The target is a UrcA family protein from an Alphaproteobacteria bacterium.

Target sequence: MSRQLTLQATLILFLSAGPSAACDPEEMINELRAQCRDAITSAVTLIEPLKPALAAPDRNTVESKIKEATELCNSDKYSDGYTVTAKLARFIGHLEARSGIAPQL

Starting nanobody, numbered sequentially along the chain: EVQLVESGGGQVETGGSLRLSCQASGSLYGFIDVAWFRQRPGKEREFVATIYISFDLMTYGSSVKGRFTISRDNAKSTVYLQMNSLKPEDTAVYYCYAKGRYGSSWGQGTQVTVSS

The predicted pose of the binder on its target:
């Protein structure tokens, strides 16, 4: 009696959970790419208080890092993409400190 | 909520060109980036192109780089996708996606069909 109820509950949970999305390699790769690119957008939002005063050398560095991280994400090099994105965020933190702007937390 | 409306889709022969438009109901300066995605039949949505509004910086997916160009017209609150050298593999519903500080919006999509 209890084994039949357990099997029925397992089947219902399995069917309702829909495991196909988590196991599809193409869907997983697209999700990894999306997460990689979303990290870049998050870092870019940190620039907004700085952009009226952002000098050309610093602007060029920011743009170069965005392009580099994007190409890494598109090439499925996610760890490298996250590393470049982290370096970009660190550079923005340096610009904040140099400009006397409080860190964005 | 800002609304996005795509237009410019249609049918075109291989090697042809189309220009898609994404018109926002508010100023583009409210966004961090505006992107195009596409969904080919039976596939998940995939990244096509992004423009970062504050930097006027564009990035592209590998499959469209060199053939597609994203651009904008701030006065019309519109982002464009110029699609050249079209292939049957470019057949998809194309979606505009905008991400701002306080939220994101998807358009409803426009169909592009590239015939052989």
């Amino acid at each position: 009696m209890s084994r039949q109820l357990t099997l029925q509950a397992t089947l219902i949970l399995f069917l309702s959970a829909g495991p196909s999305a988590a196991c599809d390699p193409e869907e997983m790769i697209n999700e990894l790419r999306a997460q990689c690119r979303d990290a870049i957008t998050s870092a870019v939002t940190l620039i907004e208080p700085l952009k009226p005063a952002l000098a050309a050398p610093d602007r060029n560095t920011v743009e170069s890092k965005i392009k580099e991280a994007t190409e890494l994400c598109n090439s499925d090099k996610y760890s490298d993409g996250y590393t470049v994105t982290a370096k970009l965020a660190r550079f923005i933190g340096h610009l904040e400190a140099r400009s006397g702007i409080a860190p964005q937390l | 909520e800002v609304q996005l409306v795509e237009s410019g889709g249609g049918q075109v022969e291989t090697g042809g060109s189309l220009r898609l438009s994404c018109q926002a109901s508010g100023s583009l300066y409210g966004f961090i980036d505006v992107a195009w995605f596409r969904q080919r039949p039976g596939k998940e949505r995939e990244f096509v192109a992004t423009i970062y509004i504050s930097f006027d910086l564009m990035t592209y997916g590998s499959s469209v780089k060199g053939r597609f160009t994203i651009s904008r017209d701030n006065a019309k609150s519109t982002v464009y996708l110029q699609m050249n050298s079209l292939k049957p593999e470019d057949t998809a519903v194309y979606y505009c996606y905008a991400k701002g500080r306080y939220g994101s919006s998807w358009g409803q999509g426009t169909q592009v069909t590239v015939s052989s």

Every structure and binding effect here comes from computation, not from measurement.

## Step 1: Position 99

We mutate lysine 99 to glutamine, in the binder's CDR3, and the variant scores level with the parent sequence. The lysine forms a salt bridge with the target's Asp38 and rests against Thr41. Glutamine gives up that bridge but hydrogen-bonds to Thr41, while the binder's Asp33 pairs with the target's Arg37. Gains and losses seem to cancel, and lysine stays.

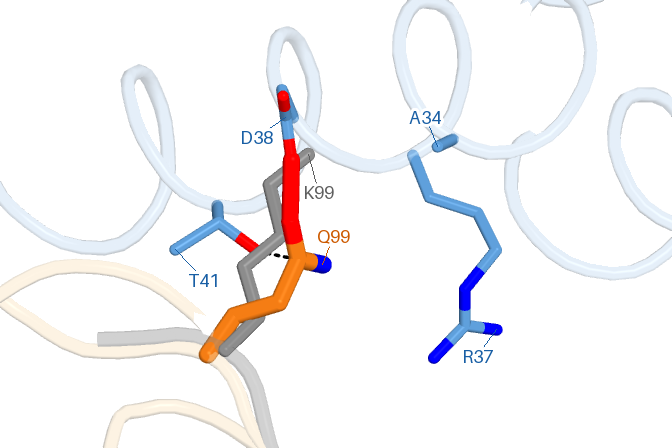
Lysine 99 (gray) to glutamine (orange) near the target's Arg37, Asp38 and Thr41 (blue), with the old binder overlaid on the new pose. These views use one predicted model apiece and draw its polar contacts as dashes; only those that persist from model to model count as bonds in the text.

## Step 2: Position 52

Changing tyrosine 52 to serine, in CDR2, is predicted to impair binding severely. The tyrosine lies against the target's Val44 and Ile66, and with serine the binder cannot be placed reliably. So short a side chain probably leaves those hydrophobic residues uncovered.

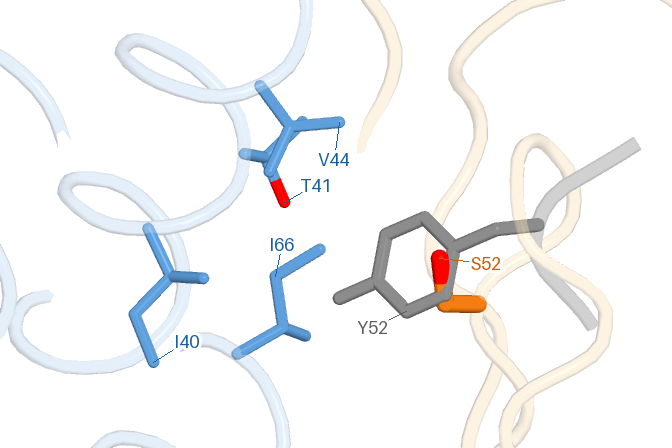
Tyrosine 52 to serine, with the target's Ile40, Val44 and Ile66.

## Step 3: Position 32

In CDR1, isoleucine 32 to valine leaves predicted binding about the same. Isoleucine touches the target's Val44, Thr45 and Glu48; valine keeps Val44 and Thr45 and trades Glu48 for Thr41. Both side chains branch at the beta carbon, which may let them sit similarly against this helix. We keep isoleucine.

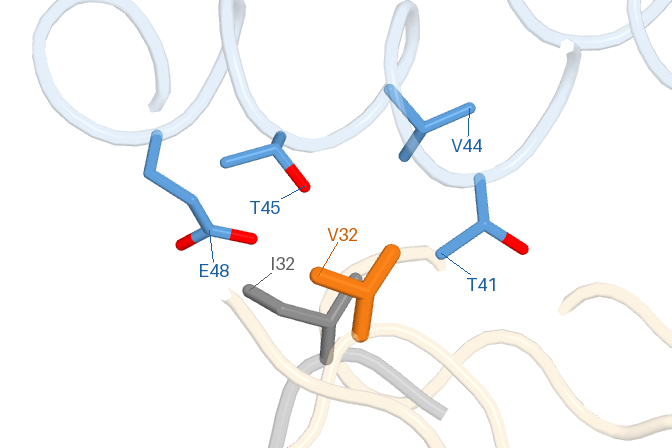
Isoleucine 32 to valine beside the target's Thr41, Val44, Thr45 and Glu48.

## Step 4: Position 55

With phenylalanine 55 to asparagine, in CDR2, the design scores far below the parent sequence. The ring nestles among the target's Ile47, Leu54, Arg59, Val62 and Glu63, whereas asparagine yields no dependable complex. A small polar amide is presumably a poor substitute in these largely hydrophobic surroundings.

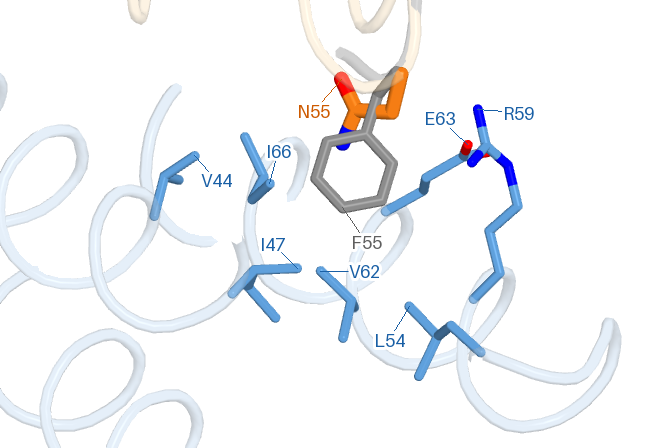
Phenylalanine 55 to asparagine, overlaid on the earlier design's pose, near the target's Ile47, Leu54 and Val62.

## Step 5: Position 99

Lysine 99 to aspartate is predicted to impair binding. The variant's placement is uncertain, so we reason from the lysine's partner, the target's Asp38. A negative charge here would replace attraction with repulsion, which may explain why aspartate does worse than neutral glutamine.

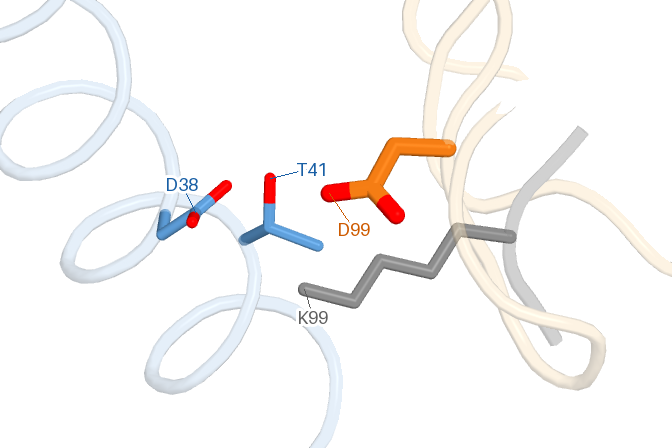
Lysine 99 to aspartate, with the target's Asp38 and Thr41.

## Step 6: Position 55

Next comes phenylalanine 55 to tyrosine, which scores far below the parent sequence. Only a hydroxyl is added, yet no trustworthy binding arrangement emerges. The site around the target's Ile47 and Val62 may offer that group neither room nor a hydrogen-bond partner. An aromatic ring alone is apparently not enough.

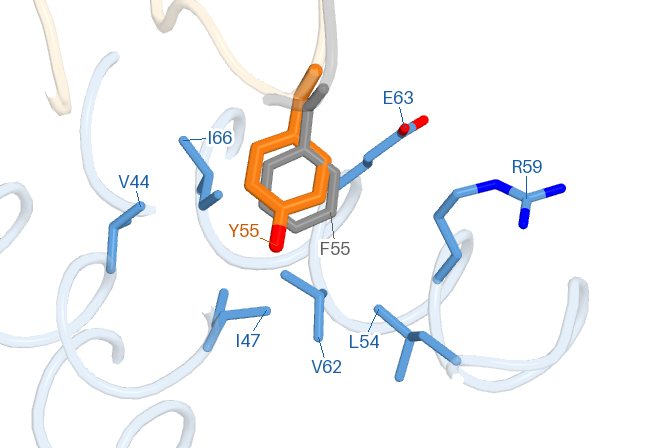
Phenylalanine 55 to tyrosine among the target's Ile47, Leu54, Arg59 and Val62.

## Step 7: Position 57

Leucine 57 to valine, in CDR2, is predicted to improve binding. Both residues touch the target's Glu63, Ile66 and Lys67, but the neighbors shift: the binder's Tyr52 now reaches the target's Ile40, and Phe55 reaches Val44 and Lys51. A backbone hydrogen bond from the binder's Tyr60 to the target's Asn74 is lost. The smaller side chain may let the loop settle more snugly, and Val57 joins the parent sequence.

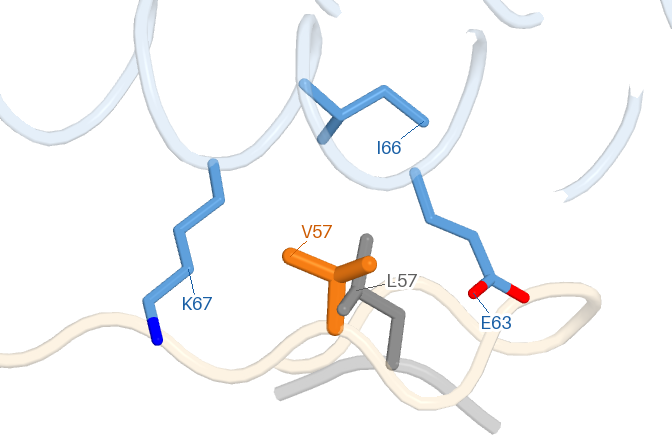
Leucine 57 to valine against the target's Glu63, Ile66 and Lys67.

## Step 8: Position 52

On this new parent sequence, tyrosine 52 to valine scores lower. Tyrosine now touches the target's Ile40, Val44 and Ile66 and hydrogen-bonds to Thr70. The valine variant cannot be positioned with confidence. Valine is hydrophobic, but it lacks the hydroxyl and is probably too short to span this patch.

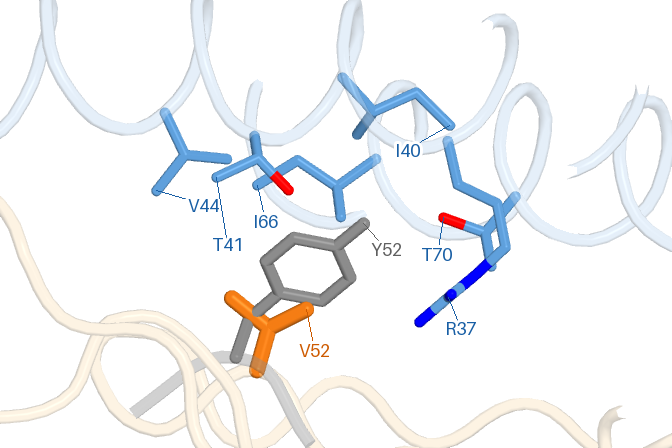
Tyrosine 52 to valine, with the target's Ile40, Val44, Ile66 and Thr70.

## Step 9: Position 32

Mutating isoleucine 32 to leucine is predicted to impair binding sharply. Isoleucine lies along the target's Thr41, Val44, Thr45 and Glu48, while leucine gives no reliable complex. These side chains are isomers, so shape is the likely issue: leucine branches farther from the backbone than either isoleucine or the tolerated valine.

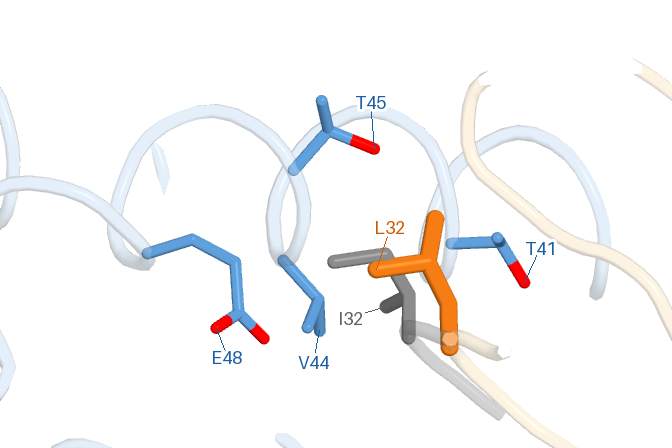
Isoleucine 32 to leucine near the target's Thr41, Val44, Thr45 and Glu48.

## Step 10: Position 55

Phenylalanine 55 to serine puts the design far below the parent sequence. The ring's neighbors on the target now include Val44, Ile47, Val62 and Ile66, and serine leaves the binder without a well-defined placement. Together with asparagine and tyrosine, this suggests a site that needs nonpolar bulk of a particular size.

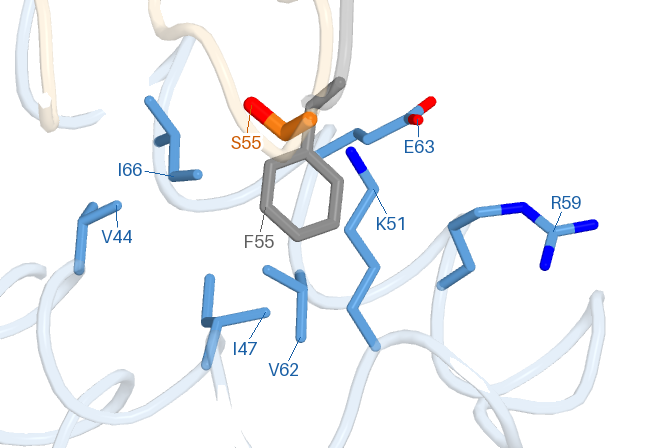
Phenylalanine 55 to serine amid the target's Val44, Ile47, Val62 and Ile66.

## Step 11: Position 32

For isoleucine 32 to phenylalanine, the prediction is impaired binding. The ring still touches the target's Thr41 and Thr45 but loses Val44 and Glu48. Elsewhere, the binder's Phe55 slips away from the target's Glu63, and Lys99 no longer rests on Thr41. A bulky ring seems to suit this helical surface less well than a compact, beta-branched residue.

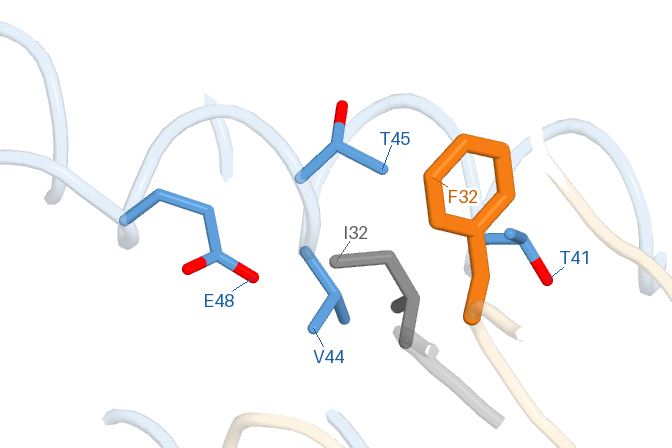
Isoleucine 32 to phenylalanine, alongside the target's Thr41, Val44, Thr45 and Glu48.

## Step 12: Position 52

Tyrosine 52 to histidine scores far below the parent sequence. The predicted complex is too uncertain to read contacts from. Histidine keeps a ring, but a smaller, more polar one, which probably cannot cover the target's Ile40, Val44 and Ile66 while also reaching Thr70.

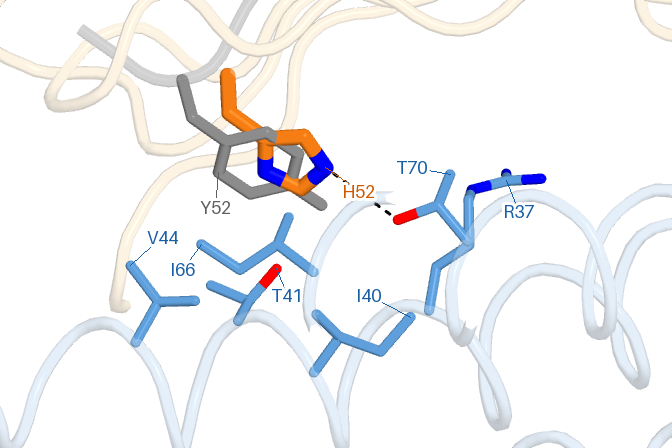
Tyrosine 52 to histidine, with the target's Ile40, Val44, Ile66 and Thr70.

## Step 13: Position 52

When we change tyrosine 52 to glutamate, predicted binding is heavily impaired. Again, the binder finds no convincing position. Glutamate can accept hydrogen bonds, but it would bring a charge to the hydrophobic patch around the target's Ile40 and Ile66, where shedding its water is likely to be costly.

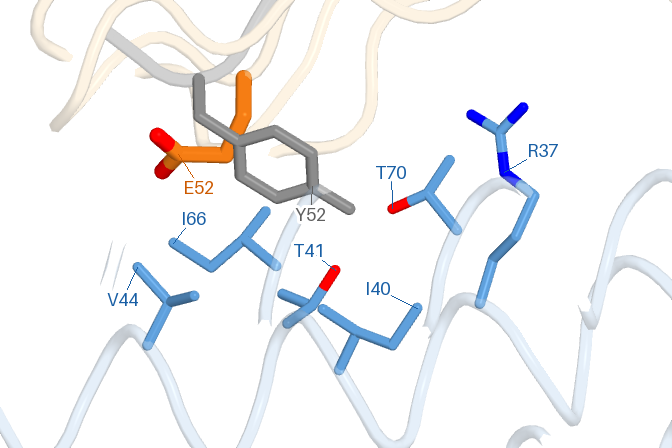
Tyrosine 52 to glutamate near the target's Arg37, Ile40, Val44 and Ile66.

## Step 14: Position 99

We return to lysine 99 to glutamine, now with Val57 present, and it scores above the parent sequence. The salt bridge to the target's Asp38 goes, while a hydrogen bond to Thr41 remains. The target's Arg37 leaves the binder's Phe47, gaining a salt bridge with Asp33 and a hydrogen bond with Thr50. The binder's Glu44 also moves away from a like charge, the target's Glu27.

Removing a positive charge may make it easier for Arg37 to engage the binder, and Gln99 is carried forward. The same mutation made little difference in step 1, so its value appears to depend on the surrounding sequence.

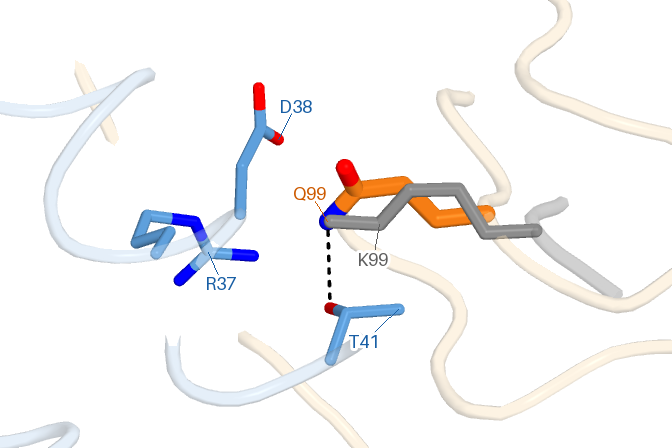
Lysine 99 to glutamine beside the target's Arg37, Asp38 and Thr41.

## Step 15: Position 54

Serine 54 to glutamine, in CDR2, is predicted to impair binding. Serine touches and hydrogen-bonds to the target's Glu48, and has a backbone hydrogen bond with Lys51. Glutamine leaves Glu48, engages Lys51 further and adds a backbone hydrogen bond with Arg59. These new bonds apparently fail to compensate, perhaps because a long, flexible side chain costs more to hold still.

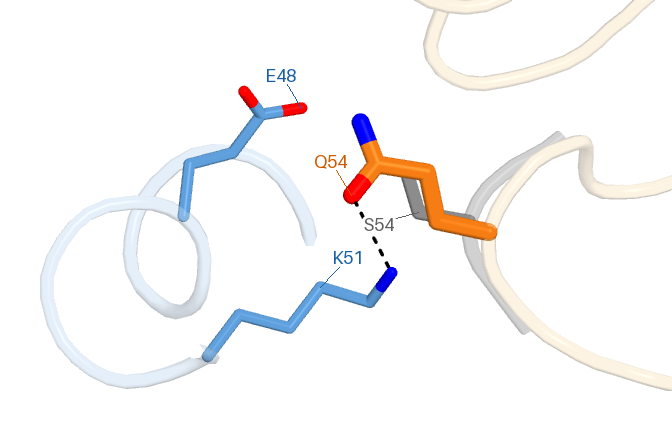
Serine 54 to glutamine, with the target's Glu48 and Lys51.

## Step 16: Position 52

With Gln99 in place, tyrosine 52 to valine again scores below the parent sequence. This time we can read the contacts. Tyrosine touches the target's Ile40, Ile66 and Thr70 and hydrogen-bonds to Thr70, whereas valine reaches only Val44. The hydrogen bonds from the binder's Thr50 to the target's Arg37 and from the Asp56 backbone to Glu63 also disappear. The tyrosine seems to steady its neighbors as well as fill space.

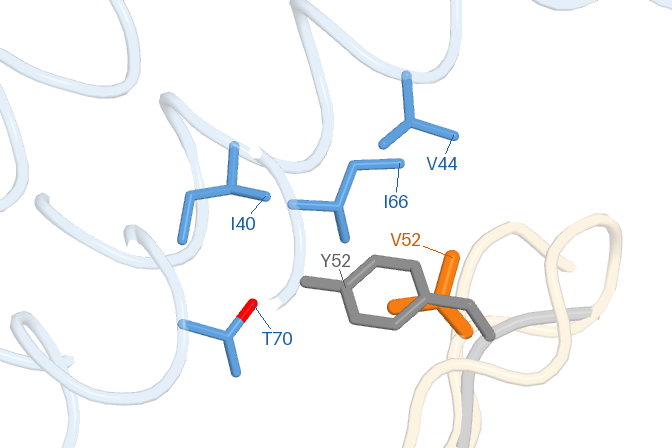
Tyrosine 52 to valine among the target's Ile40, Val44, Ile66 and Thr70.

## Step 17: Position 57

Valine 57 to isoleucine is predicted to impair binding greatly. Isoleucine keeps contact with the target's Glu63 and Ile66 but loses Lys67. The binder's Thr50 also loses its bond to the target's Arg37, Tyr52 its packing against Thr70, and Phe55 its contact with Val62. Since valine outscores both leucine and isoleucine, an extra carbon here may be enough to unseat the loop.

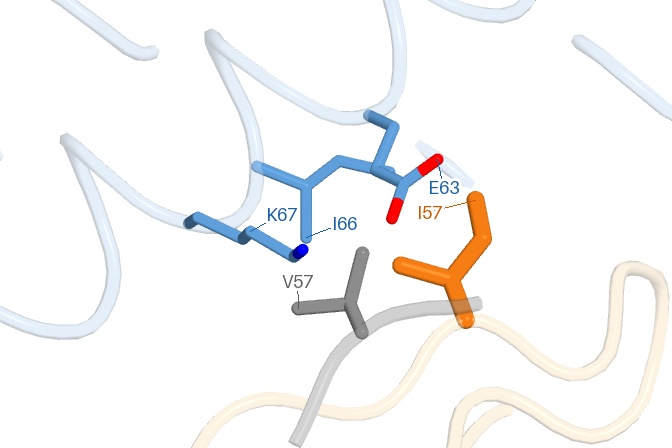
Valine 57 to isoleucine against the target's Glu63, Ile66 and Lys67.

## Step 18: Position 58

Methionine 58 to lysine, in CDR2, scores above the parent sequence and is kept. Either residue makes a backbone hydrogen bond with the target's Lys67, and nothing else changes, so the contacts do not explain the gain. Lysine may simply suit a water-facing position better.

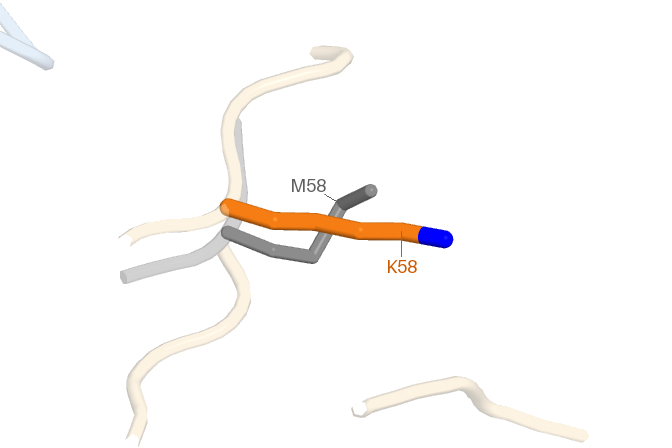
Methionine 58 to lysine, with no target residue close enough to be drawn.

## Step 19: Position 101

In CDR3, arginine 101 to glutamine is predicted to impair binding markedly. Arginine only grazes the target's Glu48, and glutamine makes no consistent contact. The binder's Ser54 also shifts its packing from Glu48 to Lys51. Such small changes hardly account for the drop, though a longer-range attraction between arginine and Glu48 may contribute. Arginine stays.

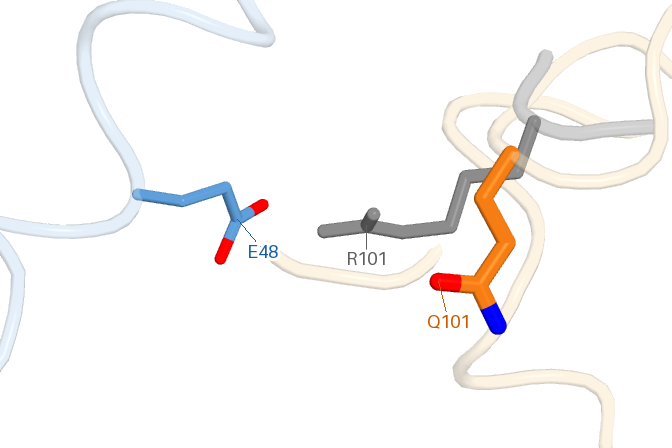
Arginine 101 to glutamine, with the target's Glu48.

## The design and its target

The best design combines leucine 57 to valine, lysine 99 to glutamine and methionine 58 to lysine. It scores far above the starting nanobody, and its modelled interface is moderately confident.

Final sequence: EVQLVESGGGQVETGGSLRLSCQASGSLYGFIDVAWFRQRPGKEREFVATIYISFDVKTYGSSVKGRFTISRDNAKSTVYLQMNSLKPEDTAVYYCYAQGRYGSSWGQGTQVTVSS

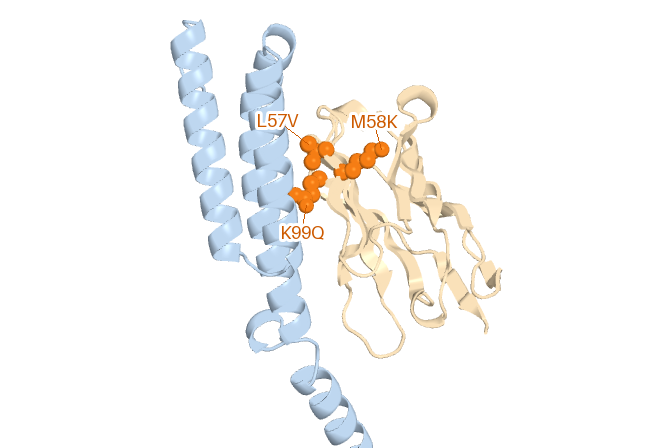
The whole final complex, with the target in pale blue, the binder in pale orange and the mutated side chains as orange spheres.

So what does this target want? The predictions favor a closely fitted hydrophobic core, supplied by the binder's CDR2. Tyr52 covers the target's Ile40, Val44 and Ile66 and hydrogen-bonds to Thr70, while Phe55 sits among Val44, Ile47, Val62 and Ile66. Beside them, position 57 does best as a small valine, and position 32 as beta-branched isoleucine or valine.

Around that core, the predictions favor well-placed polar groups. The binder's Asp33 and Thr50 hold the target's Arg37, neutral Gln99 hydrogen-bonds to Arg37, Asp38 and Thr41, and short Ser54 meets Glu48. Lysine at 58 and arginine at 101 are also preferred, for less clear reasons.

In the binder, the predictions argue against smaller or charged residues at 52, polar groups at 55, extra bulk at 54 or 57, leucine or phenylalanine at 32, a negative charge at 99 and glutamine at 101.